Interviewer: A proline near the start of a helix marks this site on phosphoribosylformylglycinamidine synthase subunit PurS, from a candidate division WOR-3 bacterium.

The target sequence is: MPDFRVSVIVRMREDLPEPQGMALEKVLKRLGYDKIREIRVGKVIEFNASGESKEEVKKVVENLAKSIFSNPVIEDFEIRIEEQ

The starting 94-residue minibinder is: GIYANMGVFQTIDGIYYLWLIKERNGEIRQLSRRADTLEEAAEILRNYIRSVKKEAEELGEEVEFDLDVYSQRPEDLEELREVMEKVLEEEVGN

Here is the predicted structure of the unmutated complex.
């Protein structure tokens, strides 16, 4: 059965402020990094998955990303899948 | 010394996201956690404060705390701020 490497990239929706990034920006300004702006923090969830095709794996991963990997109220996700 | 920015963000659906951003001599460390209740969020913040205080004691250094509170639920913001600020006062005050 084919094996796939999956990366799920989760980010705050672009139209929402990202408070942890804003806080990190304040910390960097205290350190003198004034030319770094609009920091946004996200997460990447990486794993292997087996399936008959990329399309089947993508469908399963999309369901997981919508329900478990992200909070759909405030986050968007992007899925990257490579056959190994 | 240690500079510790801590924060809480409450989503419209009532979930809490907390962070600790800790800076010492230019080095930054970060933690983040999710909480499903205000009580859980308060406990996470308390643990962050205690952890930083313990580190500062072991290093013989001072600590500066900074707390940011955000909410997508305007009706809950005052209570959220009060609870979080009380935790900070209890752990750092007196």
């Amino acid at each position: 059965m084919p094996d796939f490497r999956v990366s799920v990239i989760v980010r705050m929706r672009e139209d929402l402020p990202e408070p942890q990034g804003m806080a990190l920006e304040k910390v960097l300004k205290r350190l003198g990094y004034d030319k770094i702006r609009e920091i946004r923090v996200g997460k990447v969830i990486e794993f292997n998955a087996s399936g008959e095709s990329k399309e089947e794996v993508k469908k399963v991963v999309e369901n997981l990303a919508k329900s478990i990997f992200s909070n759909p109220v405030i986050e968007d996700f992007e899925i990257r899948i490579e056959e190994q | 010394g240690i500079y510790a920015n801590m924060g809480v963000f409450q989503t419209i659906d009532g979930i809490y996201y907390l962070w600790l951003i800790k800076e010492r001599n230019g080095e930054i460390r970060q933690l983040s956690r999710r909480a499903d209740t205000l009580e859980e969020a308060a406990e996470i913040l308390r643990n962050y404060i205690r952890s930083v205080k313990k580190e500062a004691e072991e290093l013989g250094e001072e600590v500066e705390f900074d707390l940011d509170v955000y909410s997508q639920r305007p009706e809950d913001l005052e209570e959220l701020r009060e609870v979080m600020e009380k935790v900070l006062e209890e752990e750092v005050g007196n």

How do they meet?

Designer: The binder lays a four-stranded sheet across that proline, P19, its helix and nearby target loops. The structures, and every verdict on whether a change helps or hurts binding, are computed rather than measured.

Interviewer: What do I21E and Q30L do to the binder?

Designer: They are predicted to impair binding severely. I21, on strand 2, rests against target A23, L24 and V27, while Q30, on strand 3, hydrogen-bonds to target Q20. The variant has no reliable placement, plausibly because a charge meets a hydrophobic patch and leucine cannot make that bond.

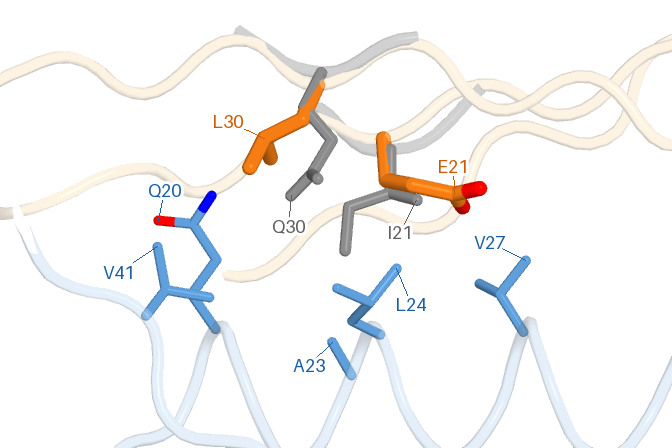
I21E and Q30L, overlaid on the earlier pose near target Q20, A23, L24 and V27, with old side chains gray, new ones orange and target residues blue. In every panel, a dashed line is a polar contact in that particular model; the text counts only contacts that most of the models share.

Interviewer: And F9M with I28N?

Designer: The predicted effect is strongly negative. F9, on strand 1, covers target M12 and P19, and I28, on strand 3, meets target L24 and V27. Docking becomes uncertain, perhaps because a flexible chain and a polar amide cover these nonpolar surfaces poorly.

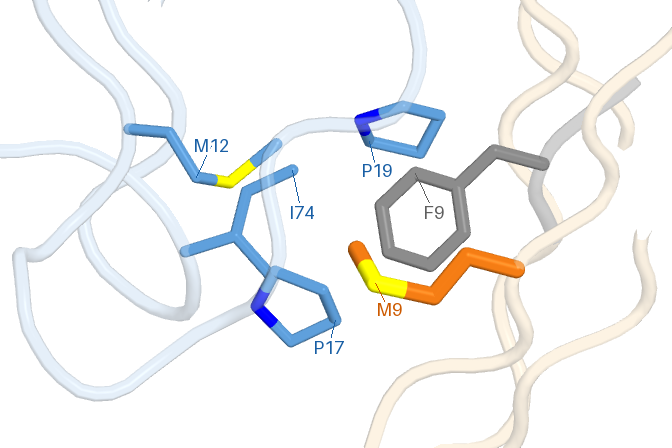
F9M beside target M12, P19 and I74.

Interviewer: What about D13G and Y70I?

Designer: This variant is expected to be a much weaker binder. Loop residue D13 touches target V73, and Y70, on strand 4, lies against target P19 and M22. Glycine may loosen the loop and isoleucine may lack the ring's reach, but their contacts cannot be assigned.

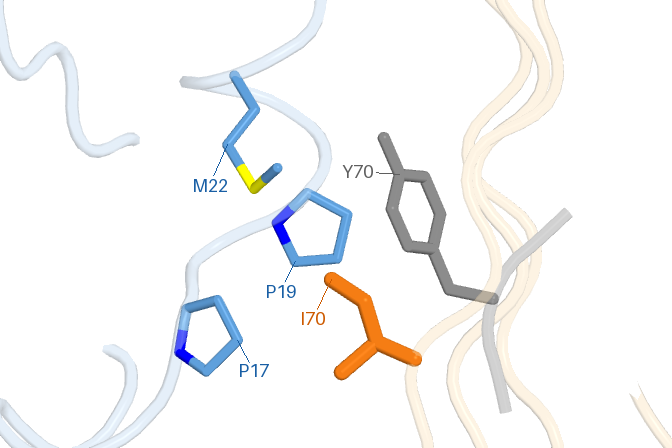
Y70I near target P19 and M22.

Interviewer: How do Y3F, D66E and Q72M fare?

Designer: They are predicted to improve binding, and all enter the parent sequence. On strand 1, F3 keeps tyrosine's contact with target R30 but loses V27. On strand 4, the longer E66 preserves the salt bridge to target K26. Loop position 72 still only grazes target L16 and I74, while binder S32 gains a hydrogen bond to target Q20. No single change can take the credit.

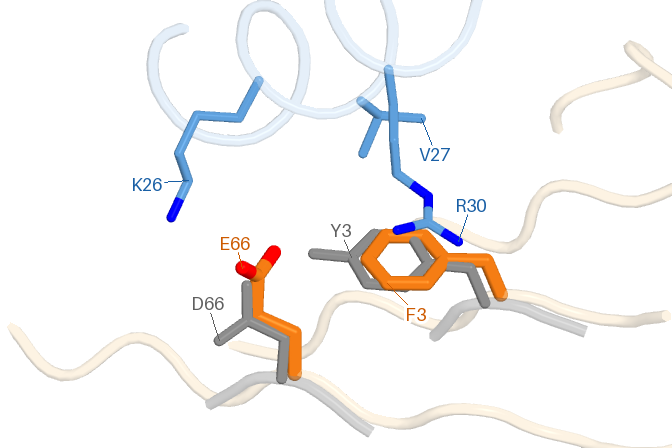
Y3F and D66E with target K26, V27 and R30.

Interviewer: What follows from E66Q, Y70E and M72Q?

Designer: The predicted effect is negative. Neutral Q66 gives up the salt bridge and only brushes target K26, while E70 loses the ring's contact with target P19. Either loss could matter. Position 72 remains marginal.

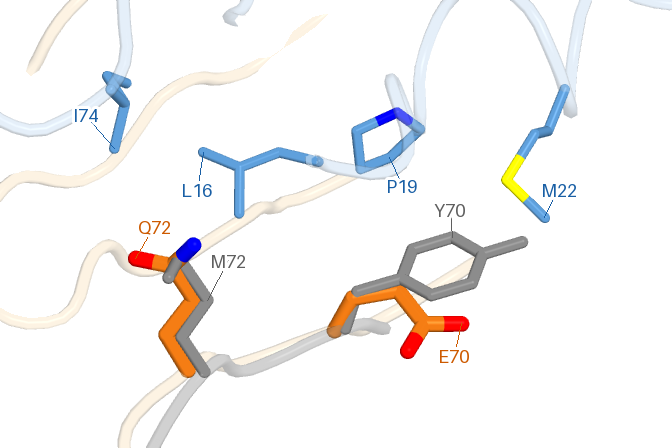
M72Q and Y70E among target L16, P19, M22 and I74.

Interviewer: And F3Y with M6V?

Designer: That pair is predicted to impair binding greatly. F3 leans on target R30, while M6, also on strand 1, has no lasting target contact. No dependable complex emerges, and the contacts do not explain why.

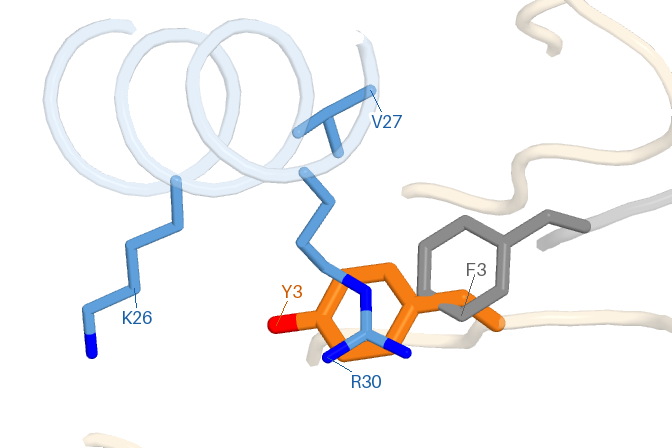
F3Y near target K26, V27 and R30.

Interviewer: What happens with I12L, Y17I and E64I?

Designer: A far weaker binder is expected. Loop residue I12 skims target V73, Y17 on strand 2 covers target I74, and E64 on strand 4 forms a salt bridge with target R30. Removing both the ring and the charge may be why the variant cannot be placed reliably.

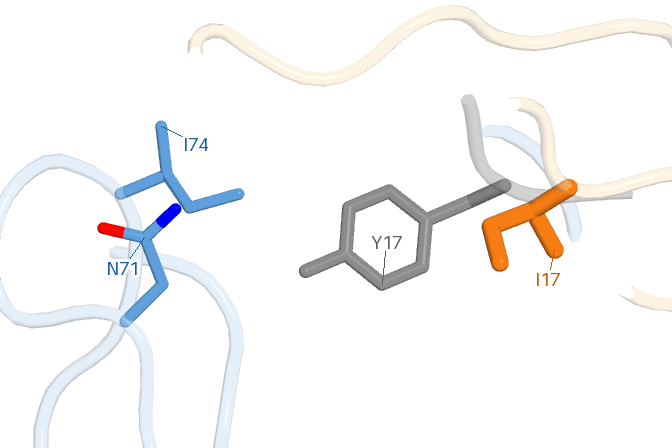
Y17I beside target N71 and I74.

Interviewer: How about N5Y, I21L and E23D?

Designer: The predicted effect is sharply negative, with docking unresolved. N5, on strand 1, lightly touches the target helix, so tyrosine might crowd it. On strand 2, leucine reshapes the surface facing target A23, L24 and V27, and aspartate shortens a side chain that reaches target V27 and L31.

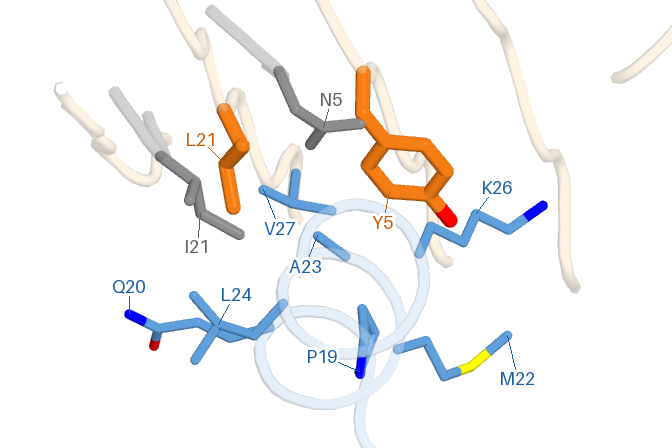
I21L and N5Y along target A23, L24, K26 and V27.

Interviewer: What does I12L do alongside L31F?

Designer: Together they are predicted to impair binding heavily. Binder I12 and L31, the latter on strand 3, make only glancing contact with target V73 and Q20, respectively. That hardly explains losing a trustworthy pose. I12L appears in two unfavorable rounds, but never alone.

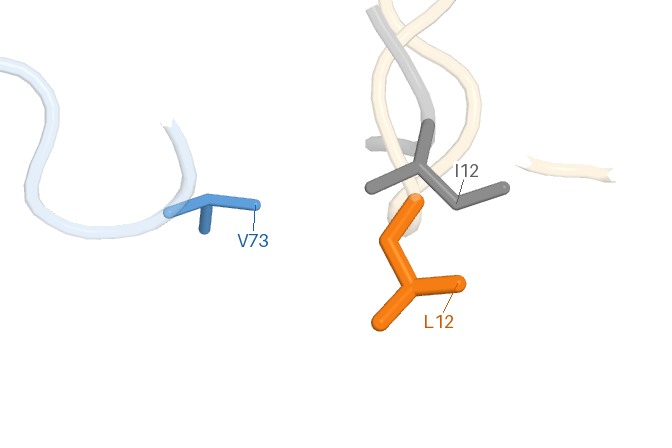
I12L next to target V73.

Interviewer: And F9P with E66K?

Designer: This is expected to be a much weaker binder, with no settled position on the target. Proline removes the ring covering target M12 and P19 and may disrupt strand 1. Lysine replaces an acidic partner of target K26 with a charge likely to repel it.

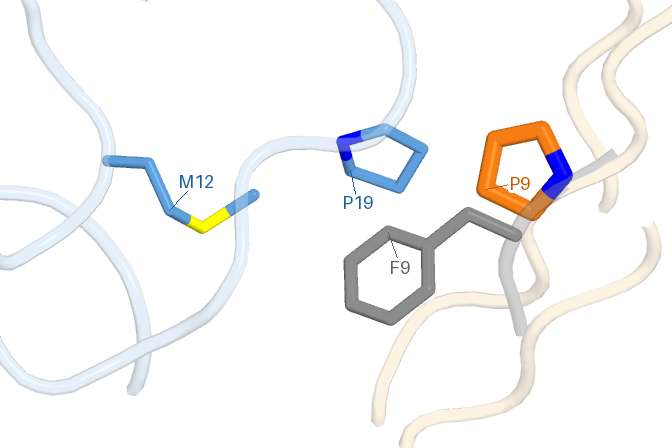
F9P facing target M12 and P19.

Interviewer: What comes of N5G, I21D and S32E?

Designer: The predicted effect is very negative, and the new contacts are uncertain. Aspartate brings charge to the hydrophobic patch around target L24, glycine may destabilize strand 1, and glutamate replaces the small strand 3 serine that hydrogen-bonds to target Q20.

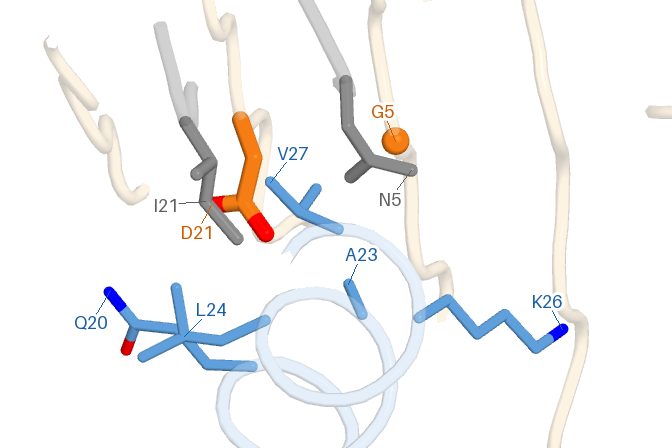
I21D and N5G near target A23, L24, K26 and V27.

Interviewer: How do T11S and Q30M compare with the parent sequence?

Designer: The variant is expected to be a stronger binder, and both changes carry forward. S11, on strand 1, keeps threonine's contact with target I74. M30 trades a hydrogen bond to target Q20 for packing against it, retains L24 and also reaches V41. A flexible nonpolar chain may suit that surface, though its contribution is not isolated.

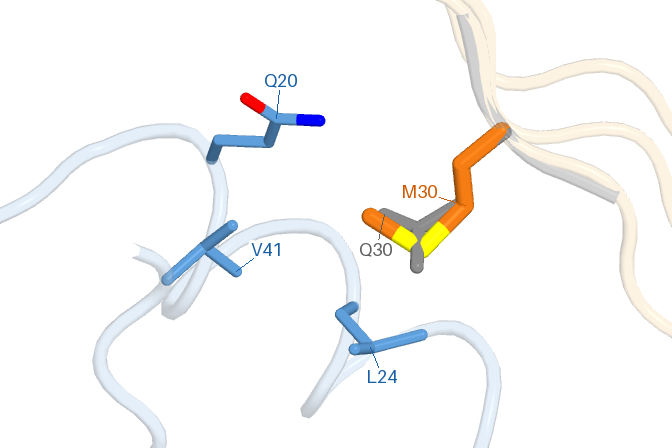
Q30M with target Q20, L24 and V41.

Interviewer: What about E23I, G26F and M30L?

Designer: They are predicted to impair binding severely, leaving no credible arrangement. E23 lies along target V27 and L31, and G26 sits in a loop just grazing that leucine. Phenylalanine may strain the loop, while branched L30 may lack methionine's reach toward target V41. Added hydrophobicity alone seems insufficient.

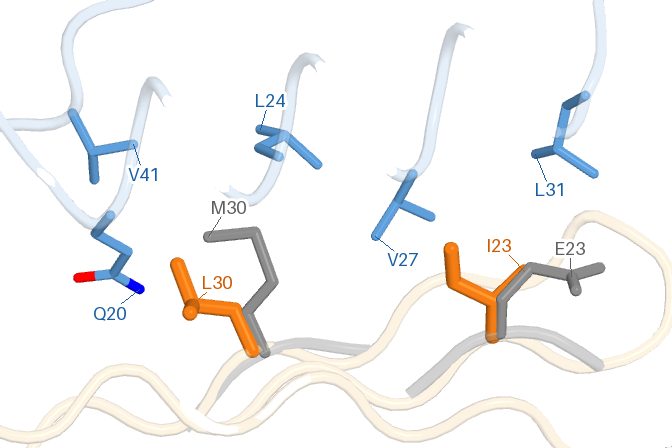
E23I and M30L, overlaid on the earlier pose near target Q20, L24, V27, L31 and V41.

Interviewer: And D68L with Y70N?

Designer: The predicted effect is strongly negative. On strand 4, D68 forms a salt bridge with target K26, and Y70 covers target P19 and M22. The variant's placement is doubtful, plausibly because leucine has no charge and asparagine little packing surface.

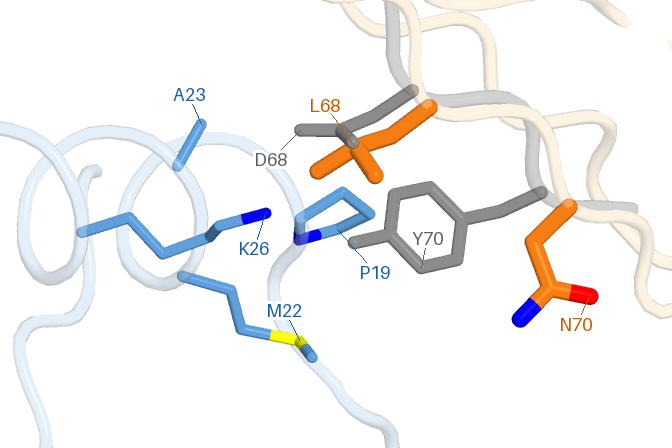
D68L and Y70N opposite target P19, M22 and K26.

Interviewer: Where do F3Y, S11T and D13N lead?

Designer: A weaker binder is expected. Y3 regains target V27, and T11 still meets target I74. However, D13 hydrogen-bonds to target N71 in the parent sequence, whereas N13 here merely brushes target V73. Binder S32 also loses its bond to target Q20. Those losses may outweigh the added packing.

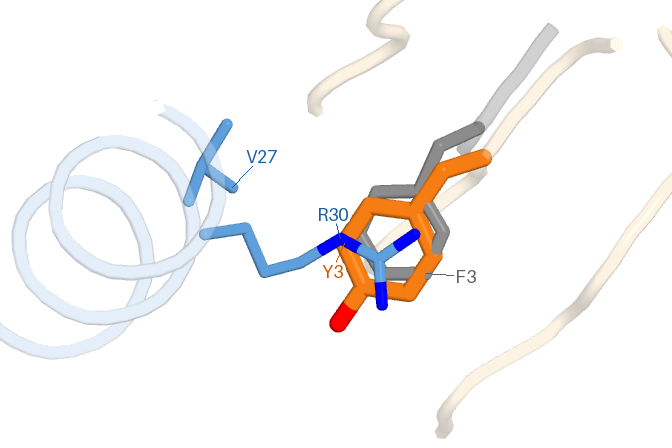
F3Y beside target V27 and R30.

Interviewer: What does D13N do with Y48L?

Designer: This pair is predicted to improve binding and joins the parent sequence. Here N13 keeps the hydrogen bond to target N71 and adds packing against V73, although binder M30 loses target Q20. Position 48, in the binder's first helix, has no persistent target contact before or after, so any effect is probably indirect. Asparagine's fit at 13 appears to depend on the accompanying changes.

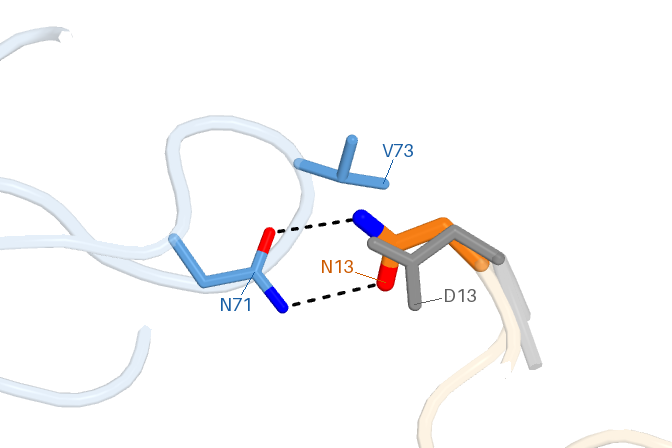
D13N with target N71 and V73.

Interviewer: Which design comes out best overall?

Designer: The one carrying Y3F, T11S, D13N, Q30M, Y48L, D66E and Q72M. It is expected to be a far stronger binder than the start, and its interface is predicted with confidence.

Its sequence is: GIFANMGVFQSINGIYYLWLIKERNGEIRMLSRRADTLEEAAEILRNLIRSVKKEAEELGEEVEFELDVYSMRPEDLEELREVMEKVLEEEVGN

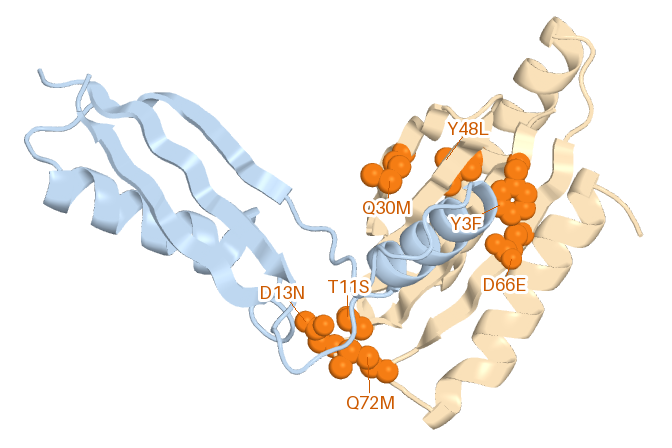
The whole final complex, with the target pale blue, the binder pale orange and side chains that differ from the start as orange spheres.

Interviewer: So what does this target want from a binder?

Designer: The predictions favor a hydrophobic center, with binder I21 and I28 against target L24 and V27, and aromatic F9, W19 and Y70 around target P19. Nearby, they favor flexible M30 on target L24, F3 against target R30, and acidic E66 and D68 paired with target K26.

Binder N13 and Y17 supply hydrogen bonds to target N71 while resting on V73 and I74, respectively, and small, polar S32 bonds to target Q20.

Because the changes come in groups, each preference is an inference. Still, the predictions argue against charged or polar side chains at binder positions 21 and 28, removing the rings at 9, 17 or 70, and neutralizing or reversing the charges facing target K26.